# Side-chain replacements in a nanobody against a Bacteroidales protein

The target was a carboxypeptidase regulatory-like domain-containing protein from a Bacteroidales bacterium, and the binder was a 120-residue nanobody.

Target sequence: MKHLIFISFILLLGGLSFSCRKPNPPKAVIITLDTSYKPMANVNVTVYAQPNGSYVDPNDKVLNLKETTDASGQARFEFKNEAIFNVKAEFGNPVTRQATGMIILKEDEEITKTLILR

Starting nanobody: QVQLQESGGGLVQAGGSLRLSCAASGSIFSIDMRGWYRQAPGKQRELVAHSKSDEYIYYADSVKGRFTISRDNAKNTVYLQMNSLKPEDTAVYYCNAILINPNMADKTYWGQGTQVTVSS

Structure prediction before any mutation:
Amino acid sequence: MKHLIFISFILLLGGLSFSCRKPNPPKAVIITLDTSYKPMANVNVTVYAQPNGSYVDPNDKVLNLKETTDASGQARFEFKNEAIFNVKAEFGNPVTRQATGMIILKEDEEITKTLILR
Amino acid sequence: QVQLQESGGGLVQAGGSLRLSCAASGSIFSIDMRGWYRQAPGKQRELVAHSKSDEYIYYADSVKGRFTISRDNAKNTVYLQMNSLKPEDTAVYYCNAILINPNMADKTYWGQGTQVTVSS
Repeated sequence: MKHLIFISFILLLGGLSFSCRKPNPPKAVIITLDTSYKPMANVNVTVYAQPNGSYVDPNDKVLNLKETTDASGQARFEFKNEAIFNVKAEFGNPVTRQATGMIILKEDEEITKTLILR
Repeated sequence: QVQLQESGGGLVQAGGSLRLSCAASGSIFSIDMRGWYRQAPGKQRELVAHSKSDEYIYYADSVKGRFTISRDNAKNTVYLQMNSLKPEDTAVYYCNAILINPNMADKTYWGQGTQVTVSS
């Protein structure tokens, strides 16, 4: 008797609720560190199309997004669509340290990518 | 697969101390970095302190000498000892864990945050 009431109460509380909403754009946080894992500010971060023919936004002749890192070593990006992009990080003028990487972007997600500049 | 839970926040007078805890549960076998971030109203989330193992420890300039990050590996818990607190330290404090992936995006886990309020 008590177990049946408990089970029924759980089932009533587990009702489905669906919401039709527009997905949030993909986001990325690029973290730049030196080889001692210290954050590097003022690093030039570029997000660009895959060199091997990965998706490119047809309304953008060359996808090439640029941000500089803040005091926490962070550069933040928001994108229109899901995609796979290259990332490069360059420090100095002329460049004295650099790193490269790749990111996979999905709607409703904020991904993090850590780059260690050498 | 990893869940992080902060505790130890609250209201404290300027000059006081708090110790934040971040307990980790789930599959945390190979976490590269553990850290603390904070976010004040209207500001971006900023790094406060992080460590990679026992060897590499970093503190933001604004907290250096006042805050100490430490860990208890047996409890899978990271601490932030906050001394000489200032009103400027008022924020939601988040712990995080980052598994760095050289080829793809990192695996990054965040706690829900704990409020720290420092009154003058």

The site combined strands, including target residues 102–104 and 111–114, with loops around Ser36–Pro39 and Ser72. The nanobody's CDR3 loop lay against those strands, its CDR2 met the Ser36–Pro39 loop, and its framework reached Ser72, Gln74 and Arg76. Numbering runs sequentially along each chain, with no antibody scheme.

Every structure and binding outcome here was computed, and nothing was measured. Each step was compared with the parent sequence, meaning the best design up to that point.

## Step 1: Tyr58Leu and Ile100Tyr

Tyr58Leu in CDR2 with Ile100Tyr in CDR3 gave a much poorer predicted binder. Tyr58 had packed against the target's Lys38 and Pro39, and Ile100 against its Thr114. The variant could not be placed reliably, so its contacts were unknown. Aromatic rings often stack well on proline, an arrangement that leucine cannot reproduce.

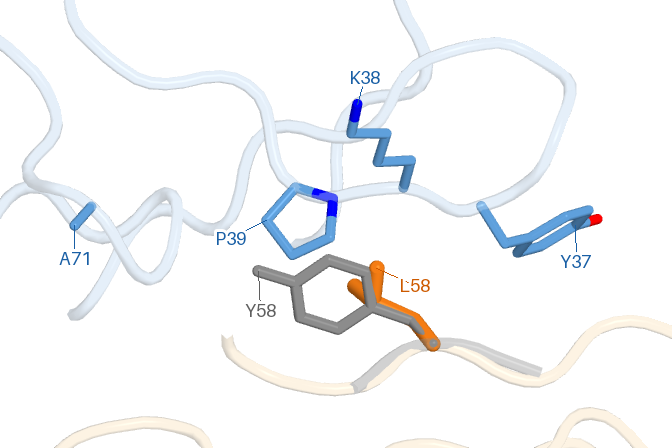
Tyr58Leu is overlaid on the parent's pose near target Lys38 and Pro39, with the old side chain gray, the new one orange and target residues blue. Here and below, any dashes link polar atoms that lie close in one sampled model; the text goes by what most predictions agree on, which may be fewer bonds.

## Step 2: Lys52Gln and Tyr58Met

Predicted affinity fell sharply with Lys52Gln and Tyr58Met, both in CDR2. Lys52 had rested on the target's Tyr37, where a lysine's long carbon chain can cover an aromatic face. Glutamine was shorter, and methionine offered target Pro39 no ring. Either might have mattered, but no dependable pose emerged.

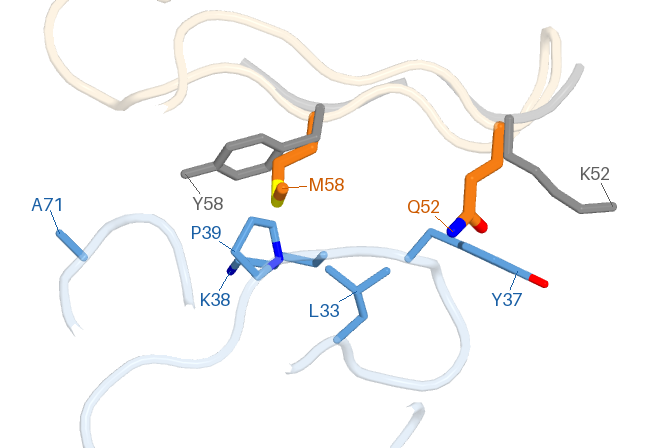
Lys52Gln and Tyr58Met are overlaid on the parent's pose beside target Tyr37, Lys38 and Pro39.

## Step 3: Ala105Ser and Asp106Lys

The CDR3 pair Ala105Ser and Asp106Lys was predicted to be very harmful, and the pose became uncertain. Ala105 had touched the target's Ile111. Asp106 had packed along target residues 112–114, pairing backbones with Thr112 and hydrogen-bonding to both the backbone and side chain of Thr114. Lysine cannot accept hydrogen bonds as a carboxylate does, and it may also have been repelled by target Lys113.

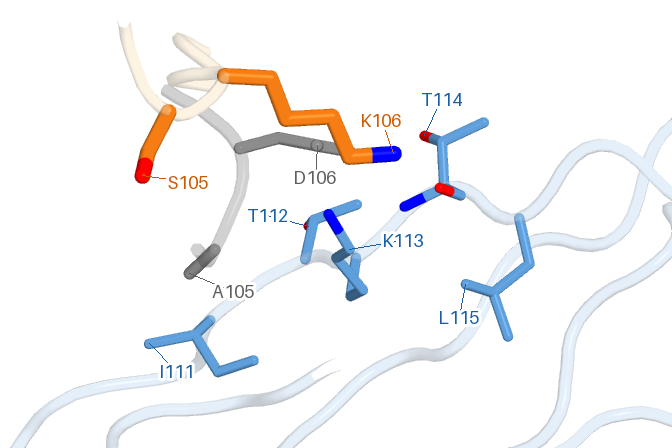
Ala105Ser and Asp106Lys are overlaid on the parent's pose along target Ile111 to Leu115.

## Step 4: Tyr56Val and Asp106Ile

With Tyr56Val and Asp106Ile, predicted affinity was far lower. Tyr56 in CDR2 had covered the target's Ser36 and Tyr37, a surface probably too broad for valine. Isoleucine at 106 had no polar side-chain atoms to offer target Thr114. Without a trustworthy pose, both explanations remained inferences.

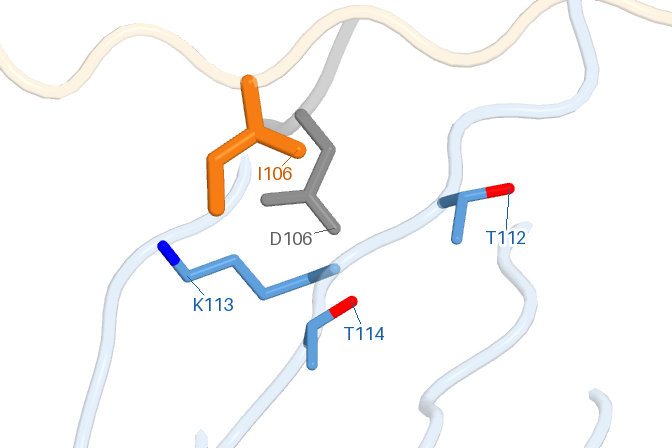
Asp106Ile is overlaid on the parent's pose beside target Thr112, Lys113 and Thr114.

## Step 5: Ile100Ser and Asn103Tyr

Ile100Ser and Asn103Tyr, both in CDR3, made a much poorer predicted binder. Ser100 lost isoleucine's packing on target Thr114. Asn103 had only grazed target Met102 and Lys113, and tyrosine found no stable contact. The binder's Gln44 and His50 gained packing, but its Leu47 left target Ser72 and its Asp106 lost the backbone pairing with Thr112. The disturbance thus spread beyond the replaced residues.

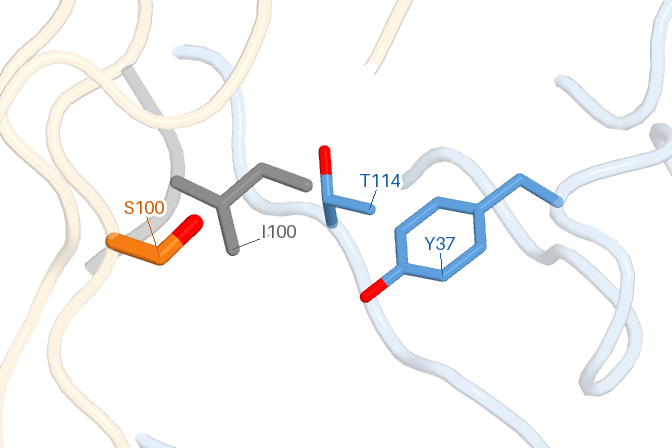
Ile100Ser is shown with target Tyr37 and Thr114.

## Step 6: Ile100Lys and Asn103Arg

Predicted affinity dropped steeply after Ile100Lys and Asn103Arg. The variant had no credible placement on the target. It had traded the compact hydrophobic group against target Thr114 for a flexible, charged one, and added further positive charge at a position near target Lys113. Lost packing and repulsion were both plausible causes.

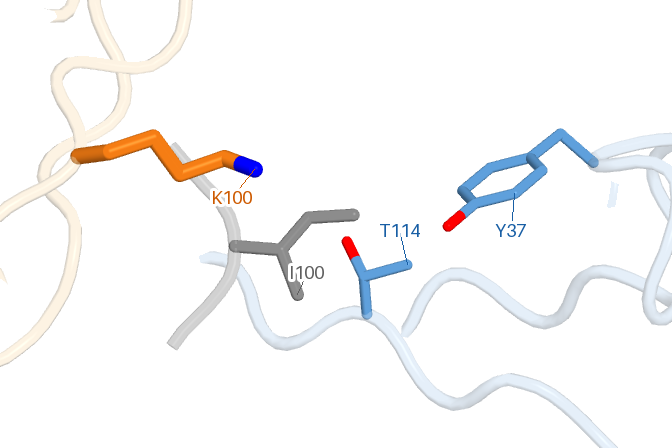
Ile100Lys is overlaid on the parent's pose near target Tyr37 and Thr114.

## Step 7: Tyr58Lys and Asp106Gly

Combining Tyr58Lys with Asp106Gly was predicted to be strongly harmful, and left the binding mode unresolved. Lysine replaced the ring that had lain against the target's Lys38, potentially bringing like charges together. Glycine could in principle still pair backbones with target Thr112, but it had no side chain for Thr114 and may have loosened CDR3.

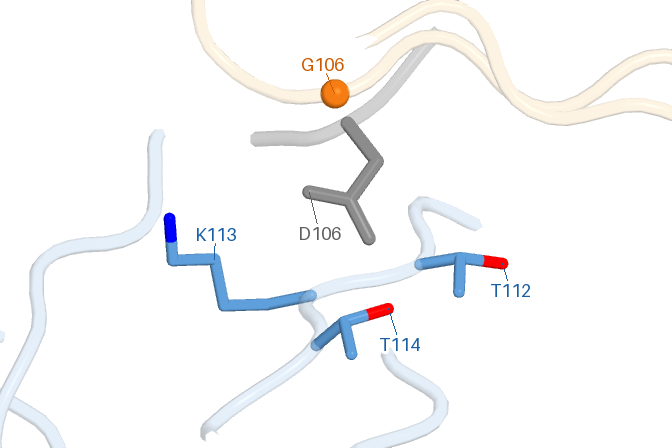
Asp106Gly is overlaid on the parent's pose next to target Thr112, Lys113 and Thr114.

## Step 8: His50Leu and Asp106Gln

His50Leu with Asp106Gln left predicted affinity much lower. His50 in CDR2 had hydrogen-bonded to the backbone of target Tyr37, which leucine's side chain cannot do. Glutamine kept position 106 polar, but was longer than aspartate and uncharged, so it may have fitted target Thr114 poorly. No reliable complex was available to check this.

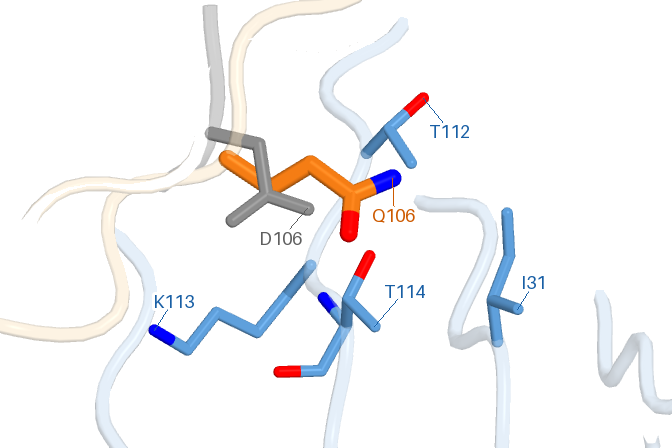
Asp106Gln is overlaid on the parent's pose among target Ile31, Thr112, Lys113 and Thr114.

## Step 9: Lys52Val and Asp106Leu

The variant carrying Lys52Val and Asp106Leu was a far poorer predicted binder, again without a convincing pose. Valine shortened the side chain facing target Tyr37. Leucine resembled aspartate in shape but could not make its side-chain hydrogen bonds to target Thr114. The repeated losses with Asp106 replaced suggested that it mattered, although it was never changed alone.

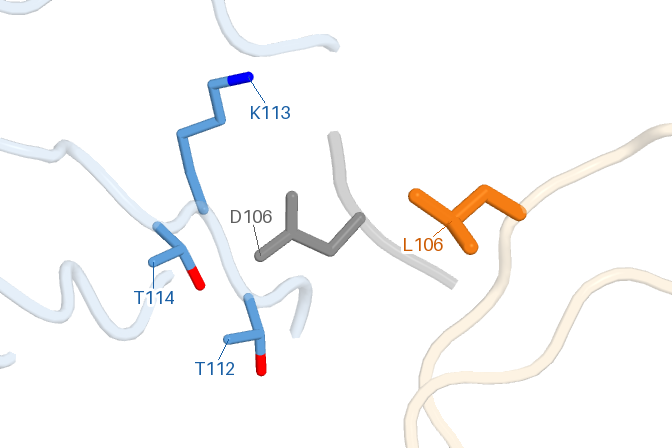
Asp106Leu is overlaid on the parent's pose against target Thr112, Lys113 and Thr114.

## Step 10: Lys52Val and Thr108Ser

Predicted affinity fell a long way with Lys52Val and Thr108Ser. Val52 still packed on target Tyr37, whereas Ser108 in CDR3, lacking threonine's methyl group, only brushed target Thr112. In the framework, Gln44 lost its hydrogen bond to target Arg76, and Leu47 its packing on Ser72. These modest changes did not clearly explain so large a fall.

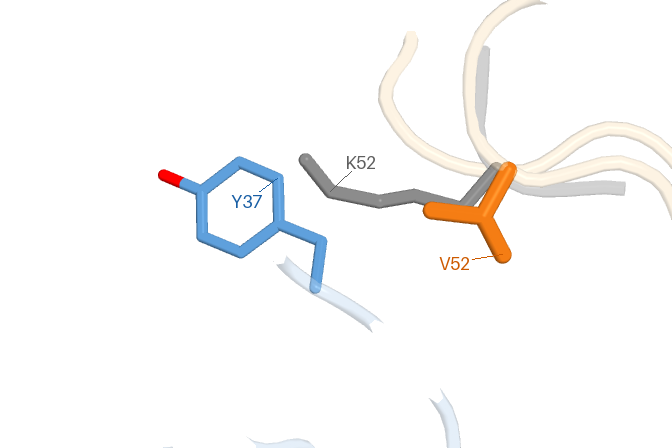
Lys52Val is shown beside target Tyr37, with the old binder laid onto the new pose.

## Step 11: Met104Glu and Thr108Arg

Met104Glu and Thr108Arg in CDR3 were predicted to be harmful. Glu104 kept the backbone hydrogen bond to target Lys113 but lost methionine's packing on target Ile104, a hydrophobic neighbour that probably suited a carboxylate poorly. Arg108 still packed on target Thr112. The binder's Pro102 gained a backbone hydrogen bond to Lys113, while its Gln44 lost the bond to target Arg76 and its Leu47 disengaged from Ser72.

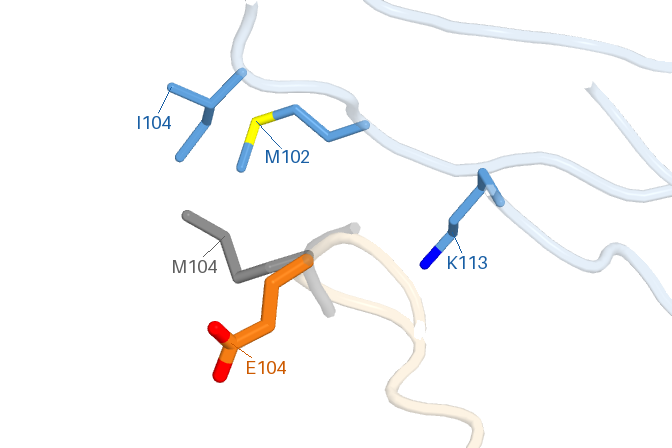
Met104Glu is shown with target Met102, Ile104 and Lys113.

## Step 12: Ala105Asn and Thr108Asn

Predicted affinity rose sharply with Ala105Asn and Thr108Asn, and this variant became the parent sequence. Asn105 kept alanine's contact with target Ile111, added packing on target Ile104 and hydrogen-bonded to that residue's backbone. Asn108 preserved the packing on target Thr112 and gained a hydrogen bond to it.

Asparagine's short amide can both donate and accept hydrogen bonds, which probably suited the exposed polar groups of these strands, though the two replacements could not be credited separately. The same Gln44 and Leu47 contacts disappeared as in step 11, so their loss was compatible with a large predicted gain.

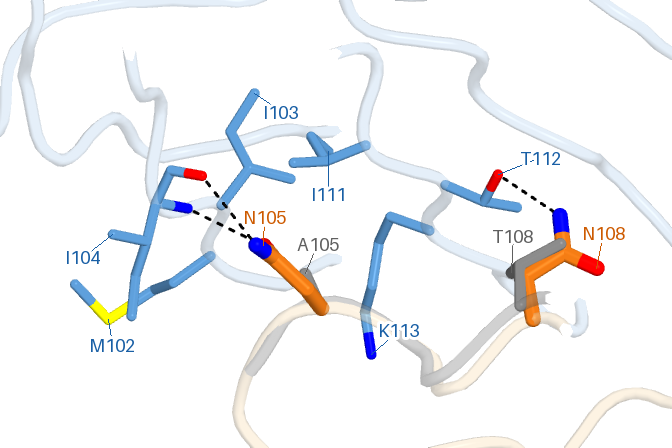
Ala105Asn and Thr108Asn are shown with target Ile104, Ile111 and Thr112.

## Step 13: Met33Leu and Met104Gly

Met33Leu in CDR1 with Met104Gly in CDR3 gave a better predicted binder, which became the new parent sequence. Met33 had packed on the target's Leu33 and Tyr37, and the new leucine scarcely reached them. Gly104 gave up packing on target Met102 and Ile104 but kept the backbone hydrogen bond to Lys113. The binder's Leu47 regained its backbone bond to target Ser72.

Reduced packing did not itself explain the gain. Perhaps glycine let CDR3 settle more comfortably, or removing a methionine relieved crowding.

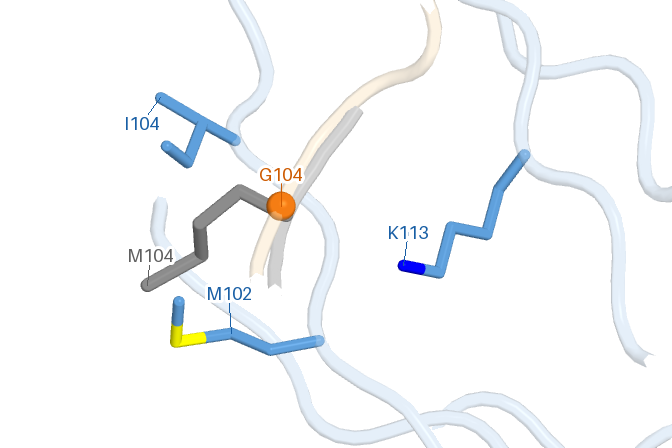
Met104Gly is shown beside target Met102, Ile104 and Lys113.

## Step 14: His50Phe and Asn105Tyr

His50Phe together with Asn105Tyr was predicted to be very harmful. Phe50 packed on target Pro39, as histidine had in the parent sequence, but could not hydrogen-bond to the backbone of target Tyr37. Tyr105 retained the bond to target Ile104's backbone and the contact with Ile111, yet lost packing on Ile104.

The pose shifted, possibly to accommodate the larger rings. The binder's Ile100 reached target Tyr37, but its Tyr56 left that residue, its Tyr58 left Pro39, and its Leu47 lost the bond to Ser72.

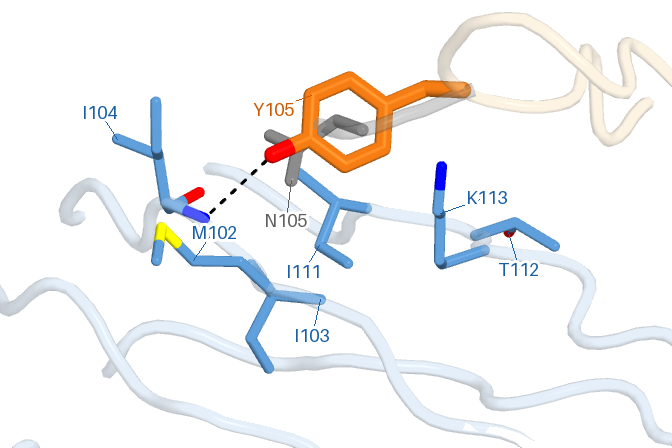
Asn105Tyr is shown among target Ile104, Ile111 and neighbouring strand residues.

## Step 15: Tyr56Phe and Ile98Asp

Predicted affinity was far lower with Tyr56Phe and Ile98Asp, and no pose could be trusted. Phenylalanine preserved the ring that had packed on target Ser36 and Tyr37, dropping only its hydroxyl. Ile98 in CDR3 had lightly touched target Ile31 and Thr114. Placing a charge in that partly hydrophobic setting could have been costly, but the hydroxyl might also have mattered.

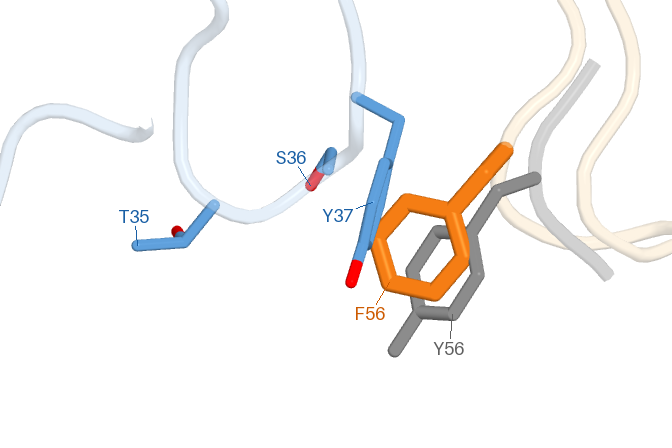
Tyr56Phe is overlaid on the parent's pose near target Thr35, Ser36 and Tyr37.

## Step 16: Gly104Thr and Asn105Pro

Gly104Thr and Asn105Pro produced a much poorer predicted binder. Thr104 maintained the backbone bond to target Lys113. Pro105 still packed on target Ile104 but lost the hydrogen bond to its backbone and the contact with Ile111. The nanobody shifted, and its Leu47 lost the bond to target Ser72. Threonine and proline both restrict backbone angles, so they may have strained the loop.

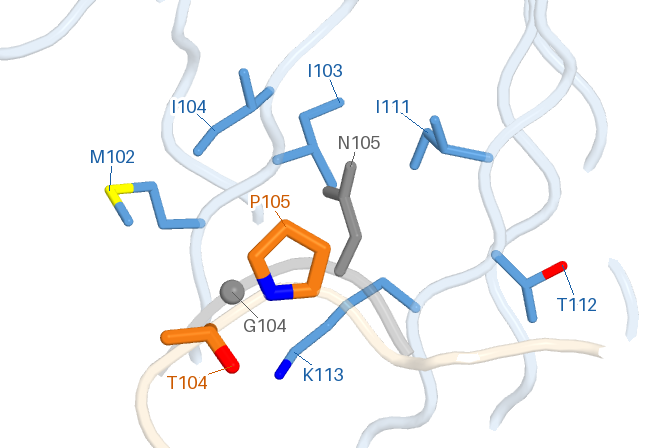
Gly104Thr and Asn105Pro are shown with target Ile104, Ile111 and Lys113.

## Step 17: Tyr56Leu and Ile100Asn

With Tyr56Leu and Ile100Asn, predicted affinity fell steeply. Leu56 lost the packing on target Tyr37 and only skimmed Ser36, while Asn100 no longer held steadily against target Thr114. The binder's His50 gained packing on target Leu33 but lost it on Pro39, and the binder's own framework Tyr37 lost a hydrogen bond to target Gln74. Thinner nonpolar packing in both CDR2 and CDR3 was a likely cause.

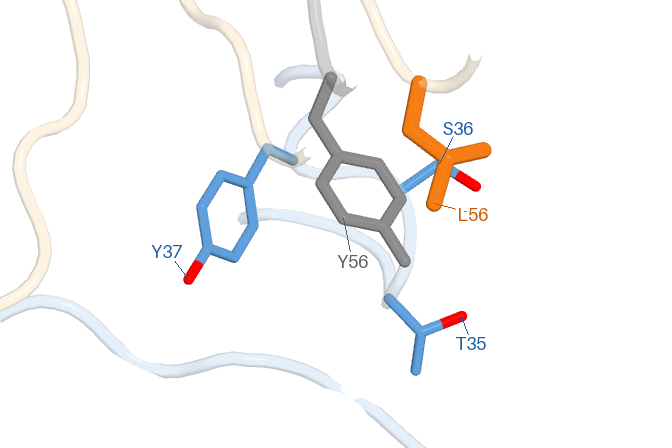
Tyr56Leu is shown beside target Thr35, Ser36 and Tyr37.

## The final design

The best design came from step 13 and carried Met33Leu, Met104Gly, Ala105Asn and Thr108Asn. Its predicted affinity was far higher than that of the starting nanobody, and its interface was modelled with confidence.

Final nanobody: QVQLQESGGGLVQAGGSLRLSCAASGSIFSIDLRGWYRQAPGKQRELVAHSKSDEYIYYADSVKGRFTISRDNAKNTVYLQMNSLKPEDTAVYYCNAILINPNGNDKNYWGQGTQVTVSS

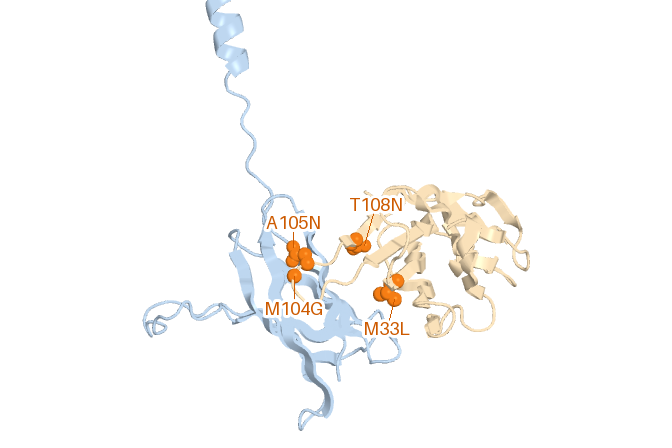
The final complex is shown with the target pale blue, the binder pale orange and the side chains that differ from the start as orange spheres.

## What the predictions favored

Along the target's strands, the predictions favored short polar side chains in CDR3: binder Asp106 against Thr112–Thr114, Asn105 against Ile104 and Ile111, and Asn108 against Thr112. Binder residues 101 and 104 bonded to target Lys113 through their backbones, and glycine sufficed at 104. Hydrophobic Ile100 supplied packing on target Thr114.

At the target's Ser36–Pro39 loop, they favored retaining the binder's aromatic Tyr56 and Tyr58, the long Lys52, and His50 with its hydrogen bond to the loop's backbone. The framework contributed Leu47 at target Pro39 and Ser72, and Tyr37 at target Gln74, although binder Arg45 remained near the like-charged target Arg76.

The predictions argued against replacing Asp106 or Ile100, removing the CDR2 tyrosine rings or His50's hydrogen bond, placing a charge at 98, and putting tyrosine or proline at 105. Since every step changed two residues, these preferences were patterns across pairs, and no single replacement's effect was isolated.